# Residue replacements in a nanobody against a mitochondrial acyl carrier protein

The target was the mitochondrial acyl carrier protein of *Neurospora crassa*.

Target sequence: SAGGHLKKDEVFSRIAQVLSGFDKVNDPKNITETAHFANDLGLDSLDTVEVVMAIEEEFSIEIPDKDADQIHSVDKAVEYILSQPDAN

Starting nanobody, numbered sequentially: EVQLVESGGGVVQPGGSLRLSCAASGFHLFLDTMYWYRQAAGIERELIASISPLSRTKYVDSVKGRFTISRDNSENTMYLQMNSLRAEDTGLYYCAKAKRPPDFDRPPSDSDIGVWGQGTLVTVSS

Predicted structure:
Amino acid sequence: SAGGHLKKDEVFSRIAQVLSGFDKVNDPKNITETAHFANDLGLDSLDTVEVVMAIEEEFSIEIPDKDADQIHSVDKAVEYILSQPDAN
Amino acid sequence: EVQLVESGGGVVQPGGSLRLSCAASGFHLFLDTMYWYRQAAGIERELIASISPLSRTKYVDSVKGRFTISRDNSENTMYLQMNSLRAEDTGLYYCAKAKRPPDFDRPPSDSDIGVWGQGTLVTVSS
């Protein structure tokens, strides 16, 4: 899909910074391009909701529940943000 | 407070090697685009190597194959391995952090840099 005006390195960096702020993410090295929130970062389902909310705030967008339900990994979050023309 | 501190500079003979370090504090170095610059006497500061958060790297032609940028996320430190050093590599070497991760495919301007280190001197002489 066509991305917005943001670039992948920037989007990854900002999402990774959000994740690094979660207490359960003990080692920021685990925040890889494809890291799964539960399997690789140890985040439970409540944490995942909080991650999506933090991403909404970071990029100044609202993520509909149907789309949020598909965001379980860093690469899916990055892909979603890149597809959003209104993301800042 | 965000700070960058370079170390590892020194005097080395032509053909020799040095490894420079850039220790970061106040941020996670591996989550930002980071740069190495160098400045010879009487010349403007020159970008020589870049590393992106996704581990993409770029080098100026004059150092390709001789210099390697890398980082150690556990030590929050970036490195520049300099091999096959030449007299023209003499200069003050700076690490730098972008204000925000820029478009990696475009060279940064001075206004894209948010933090500079103080520099570490490398002298290549016989």

All structures and binding effects here are predictions, not measurements, and may be mistaken.

## F30→H and P102→R

The nanobody's F30, in CDR1, rested against target P28, while its P102, in CDR3, had no steady partner. Replacing both was predicted to be damaging. The variant could not be placed reliably on the target, leaving the cause unclear, and the starting design remained the incumbent.

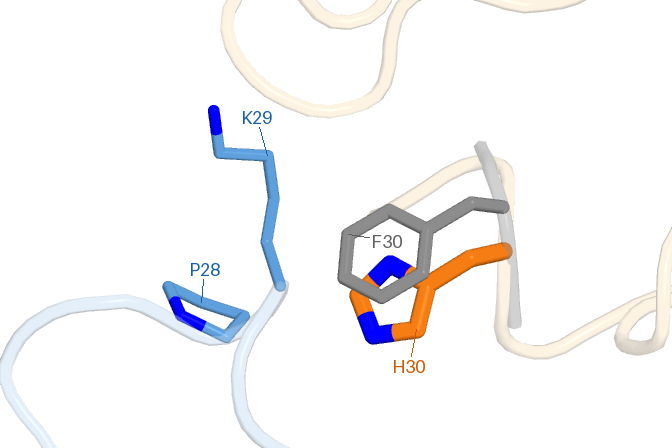
F30→H overlaid on the incumbent's pose near target P28 and K29, with the old side chain gray, the new orange and target residues blue. Throughout, dashed lines are the polar contacts of just the one model drawn; a bond that most other predictions lack is treated as absent in the text.

## P53→R and R56→N

In the binder's CDR2, P53 touched target D9 and F12, and R56 formed a salt bridge with that aspartate. Predicted affinity decreased. No dependable pose emerged, but a long arginine may have fitted poorly where compact proline had sat.

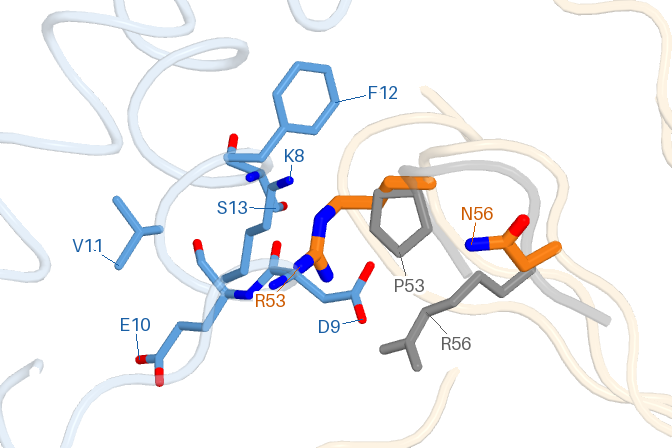
P53→R and R56→N overlaid on the incumbent's pose near target D9 and F12.

## P53→N and R56→I

The same partners of target D9 became asparagine and isoleucine. This pairing was computed to be unfavorable, and its placement was uncertain. Like the preceding variant, it removed both a rigid ring and a positive charge beside the aspartate; either loss could have mattered.

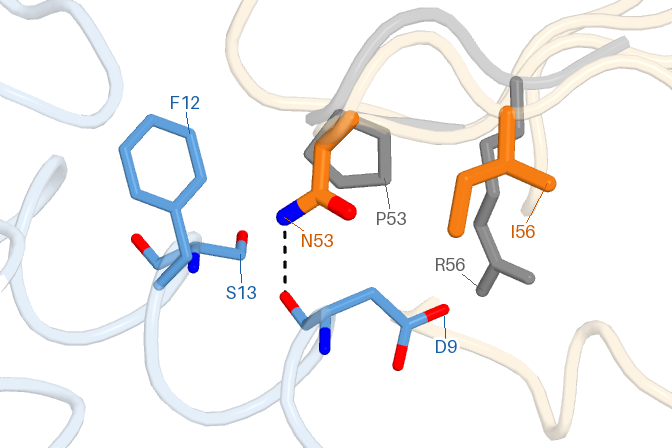
P53→N and R56→I beside target D9, F12 and S13.

## H28→I, F30→H and P102→R

Binder H28 and F30 both leaned on target P28, whereas binder P102 lacked a stable contact. The three replacements were predicted to diminish binding. Without a trustworthy model of the complex, none could be singled out.

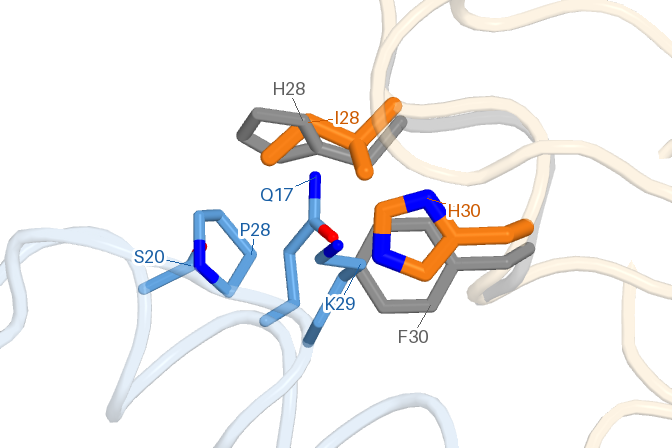
H28→I and F30→H overlaid on the incumbent's pose near target P28 and K29.

## H28→I, F30→H and L31→I

Both neighbors of target P28 changed again, now alongside binder L31, which touched target A16 and Q17 and made a backbone hydrogen bond to target S13. Predicted affinity increased greatly, and this variant became the incumbent.

Both isoleucines preserved their predecessors' contacts. H30 lay against target K29 and hydrogen-bonded to the backbone of target I31, which a phenylalanine side chain cannot do. In CDR3, P101 reached target R14, while D103 and D105 formed salt bridges with target K7. The added polar anchoring plausibly helped, although no replacement was tested alone.

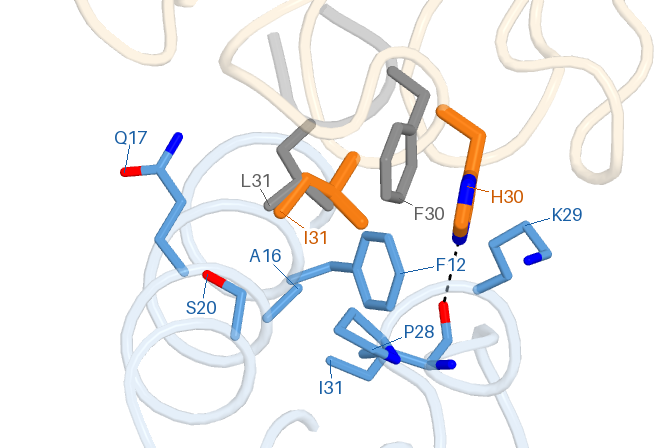
L31→I and F30→H among target A16, Q17, P28, K29 and I31.

## I28→L, I31→V and P101→N

Binder I28 touched target P28, binder I31 met target A16 and Q17, and binder P101 spanned target E10, S13 and R14. The replacements were predicted to be very harmful.

L28 kept its contact, but the shorter V31 no longer reached target Q17. N101 hydrogen-bonded to target S13 while losing the other two partners, and binder D103 lost its salt bridge. Reduced coverage of the helix probably outweighed the new bond.

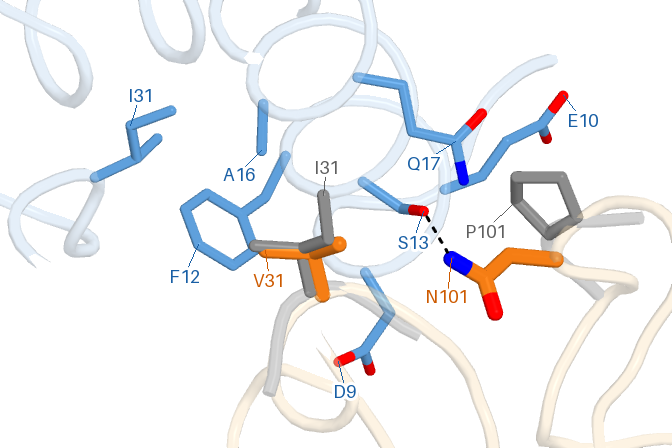
I31→V and P101→N near target E10, S13, A16 and Q17.

## I31→M and D32→T

Binder I31 sat against target A16 and Q17, and binder D32 hydrogen-bonded to that glutamine. Predicted affinity fell sharply with their replacement. No reliable pose was found; flexible methionine may have suited the helix less well than branched isoleucine.

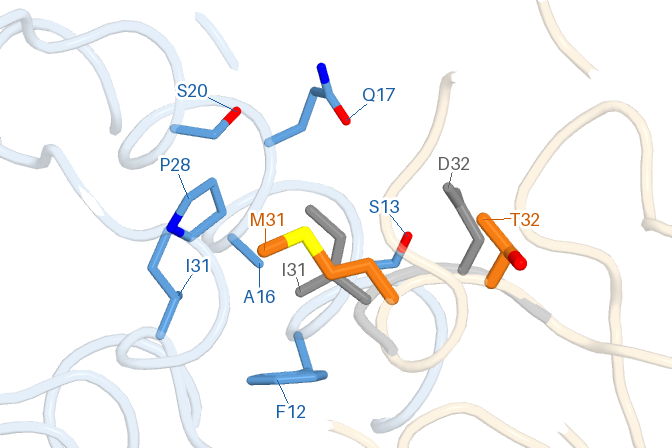
I31→M and D32→T near target S13, A16 and Q17.

## I31→L and P53→L

Leucine replaced both binder I31, beside target S13, A16 and Q17, and binder P53, beside target D9 and F12. The result was computed to be unfavorable.

L31 now touched target F12, A16 and I31 but lacked the backbone bond to target S13. L53 added contact with that serine, yet hydrogen bonds from binder D32 to target Q17 and binder L54 to target D9 disappeared. The extra bulk at position 53 may have shifted the loops.

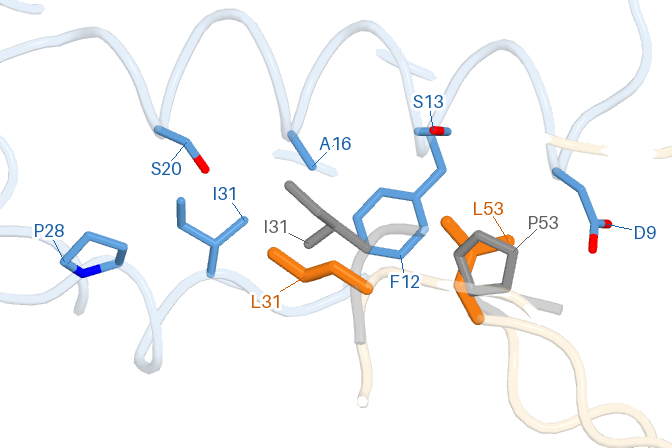
I31→L and P53→L among target D9, F12, S13 and A16.

## S52→R, P53→Q and L54→I

These binder residues surrounded target D9, with S52 and the L54 backbone hydrogen-bonding to it; L54 also touched target K8, F12 and E33. Replacing all three was predicted to be severely damaging. The pose was unresolved, though larger side chains at 52 and 53 could have crowded the aspartate.

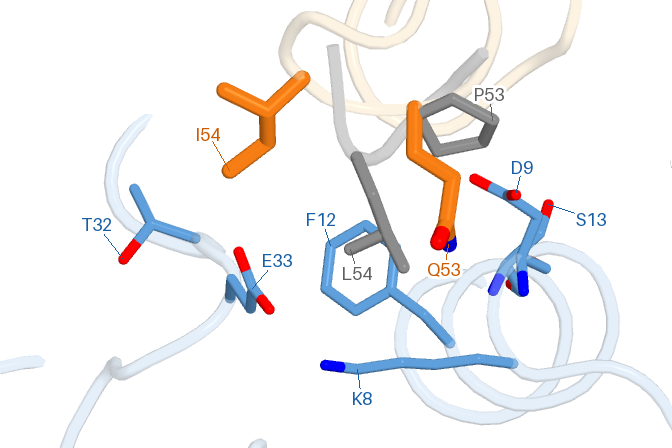
L54→I and P53→Q overlaid on the incumbent's pose near target K8, D9, F12 and E33.

## H30→L and P53→L

Binder H30 bonded to the backbone of target I31, while binder P53 lay against target D9 and F12. Two leucines here were predicted to diminish binding greatly. The model gave no credible arrangement, but leucine's side chain cannot hydrogen-bond, which may have contributed.

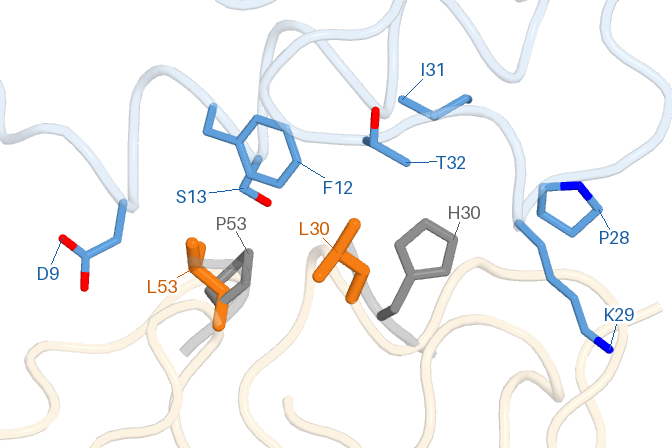
P53→L and H30→L near target D9, F12, K29 and I31.

## D32→N and S55→G

Binder D32 hydrogen-bonded to target Q17, and binder S55 had no lasting contact. The pair of replacements was predicted to be advantageous and was carried forward. N32 only grazed target S13, and G55 still had no steady partner, so contacts did not explain the gain. Glycine may have eased the CDR2 turn.

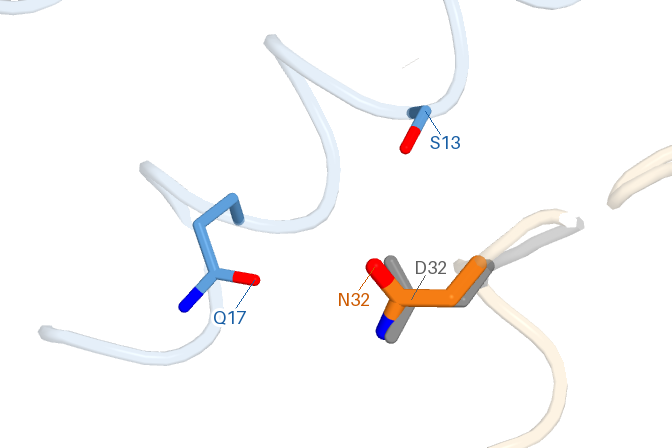
D32→N beside target S13 and Q17.

## I28→D, P101→G and D105→I

In the new incumbent, I28 touched target P28, P101 covered target E10, S13 and R14, and the binder's D105 paired with target K7. Predicted affinity decreased steeply. Although the variant could not be positioned with confidence, losing two nonpolar contacts and a charge pair together was a plausible cause.

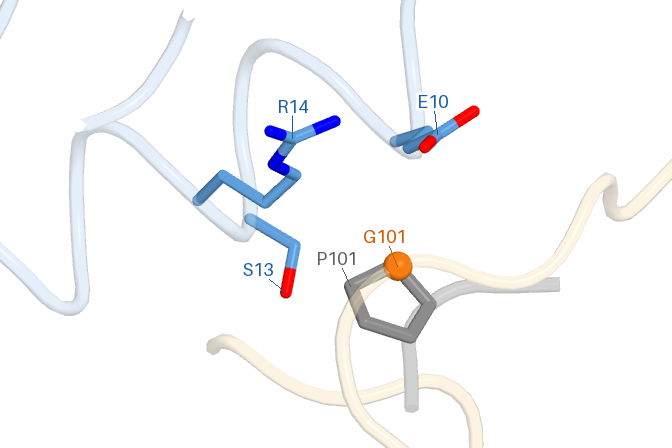
P101→G beside target E10, S13 and R14.

## R100→D and P102→R

Binder R100, initially paired with target E10 and close to the like-charged target R14, no longer had a steady contact. Binder P102 just brushed target E10. The replacements were predicted to boost binding, and both joined the incumbent.

D100 made no stable contact, R102 only skimmed target E10, and both salt bridges to target K7 vanished, leaving the gain unexplained. P102→R had appeared in unfavorable variants earlier, so those losses did not rule out arginine here.

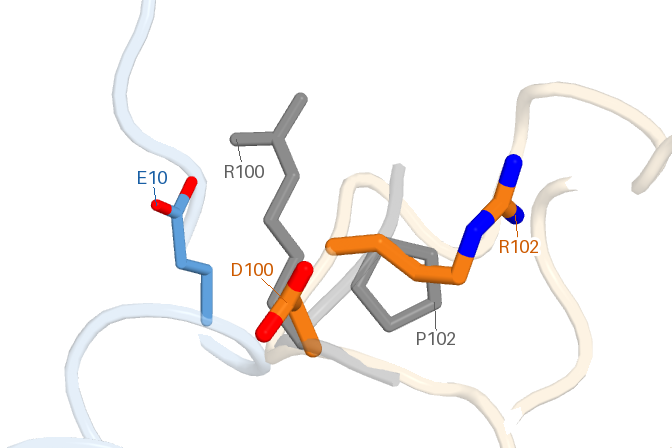
P102→R and R100→D near target E10.

## I31→Y and D103→E

Binder I31 now nestled among target F12, A16 and Q17, while binder D103 touched target K7. This variant was computed to be highly unfavorable. It yielded no convincing pose, perhaps because tyrosine was too large for the space on the helix.

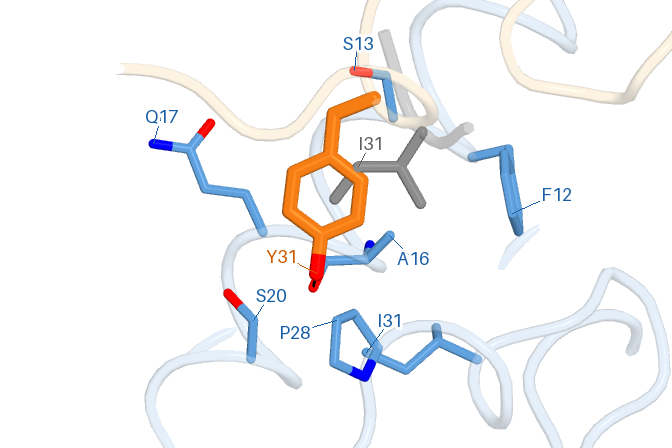
I31→Y among target F12, A16 and Q17.

## P53→L and R102→S

Binder P53 contacted target D9, F12 and S13, and binder R102 scarcely reached target E10. Predicted affinity dropped markedly.

L53 kept proline's partners, and S102 settled against target D9 and E10. However, binder S52 lost its hydrogen bond to target D9, and binder I31 lost both its bond to target S13 and its contact with target Q17. Leucine may have preserved local packing while displacing its neighbors.

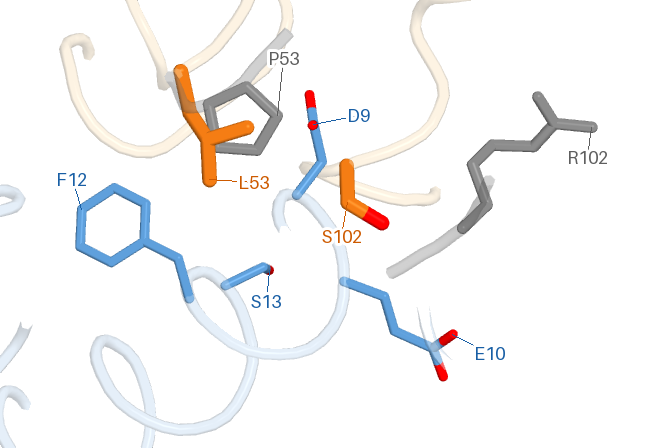
P53→L and R102→S near target D9, E10, F12 and S13.

## S52→L, L54→P and R102→K

Binder S52 and the L54 backbone hydrogen-bonded to target D9, while binder R102 grazed target E10. The combination was predicted to be strongly harmful.

L52 lost steady contact, P54 retained only target F12 and E33, and K102 stayed peripheral. Binder P53 and P101 also lost contacts, although binder F104 reached target E10. Leucine lacks serine's hydroxyl and proline lacks a backbone NH, which probably released target D9.

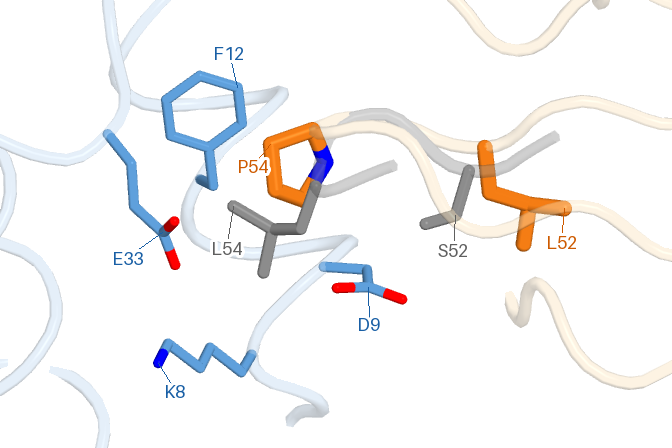
L54→P and S52→L near target K8, D9, F12 and E33.

## H30→L and P53→L, revisited

In the updated incumbent, H30 still engaged target K29 and I31, and the binder's P53 met target D9, F12 and S13. The leucines were again predicted to be very damaging, with no reliable pose. The intervening replacements apparently had not made this pair acceptable.

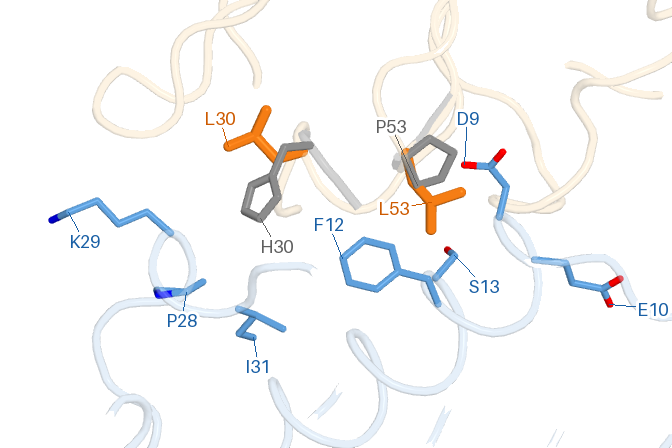
P53→L and H30→L overlaid on the incumbent's pose near target D9, F12, K29 and I31.

## I31→M, P101→G and R102→Y

Binder I31 and P101 both lay against the target helix, and binder R102 brushed target E10. Predicted affinity decreased greatly.

M31 traded target F12 for target I31, while G101 and Y102 had no steady partners. The salt bridges to target K7 returned, suggesting that they could not compensate for lost helix packing.

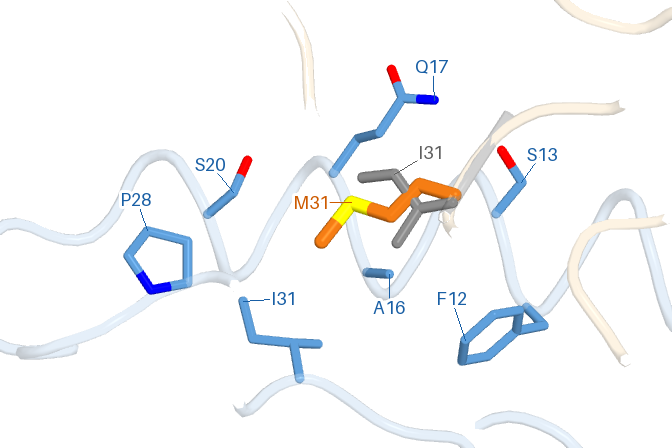
I31→M among target F12, A16, Q17 and I31.

## I31→L and P53→L, revisited

Binder I31 and P53 now shared target F12 and S13 as partners. Leucine at both positions was computed to be strongly unfavorable, a larger setback than on the earlier incumbent. This time no dependable pose was available to explain the difference.

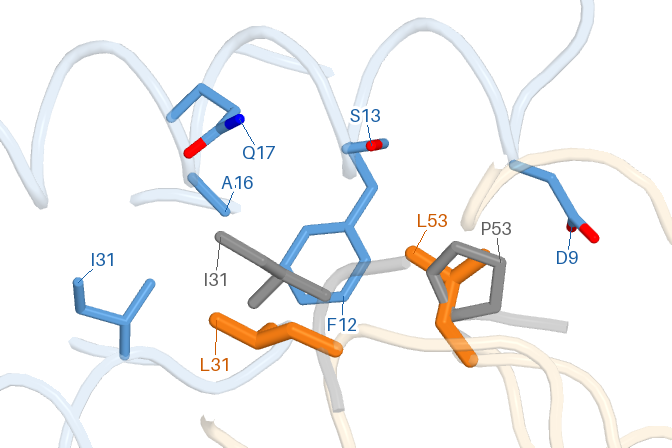
I31→L and P53→L near target D9, F12, S13 and Q17.

## The resulting design

The best design carried H28→I, F30→H, L31→I, D32→N, S55→G, R100→D and P102→R, and was predicted to bind far better than the start.

Final sequence: EVQLVESGGGVVQPGGSLRLSCAASGFILHINTMYWYRQAAGIERELIASISPLGRTKYVDSVKGRFTISRDNSENTMYLQMNSLRAEDTGLYYCAKAKDPRDFDRPPSDSDIGVWGQGTLVTVSS

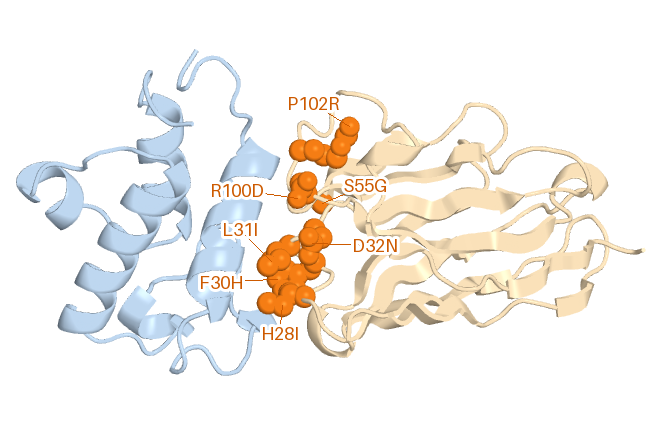
The final complex, with the target pale blue, the binder pale orange and side chains that differ from the start as orange spheres.

## What this target wants from a binder

In CDR1, the predictions favored isoleucine at 28 against target P28, histidine at 30 bonding to the target backbone, and isoleucine at 31 against target F12, A16 and Q17. In CDR2, they favored enclosing target D9 with the binder's S52 hydroxyl, compact P53, L54 backbone and positive R56. In CDR3, they favored P101 against target E10, S13 and R14, whereas salt bridges to target K7 appeared dispensable.

Because replacements always came in groups, these individual preferences remain inferences. With that caution, the predictions argued against enlarging binder P53, replacing binder I31 or P101, and removing the hydrogen-bond donors that held target D9 and the backbone of target I31.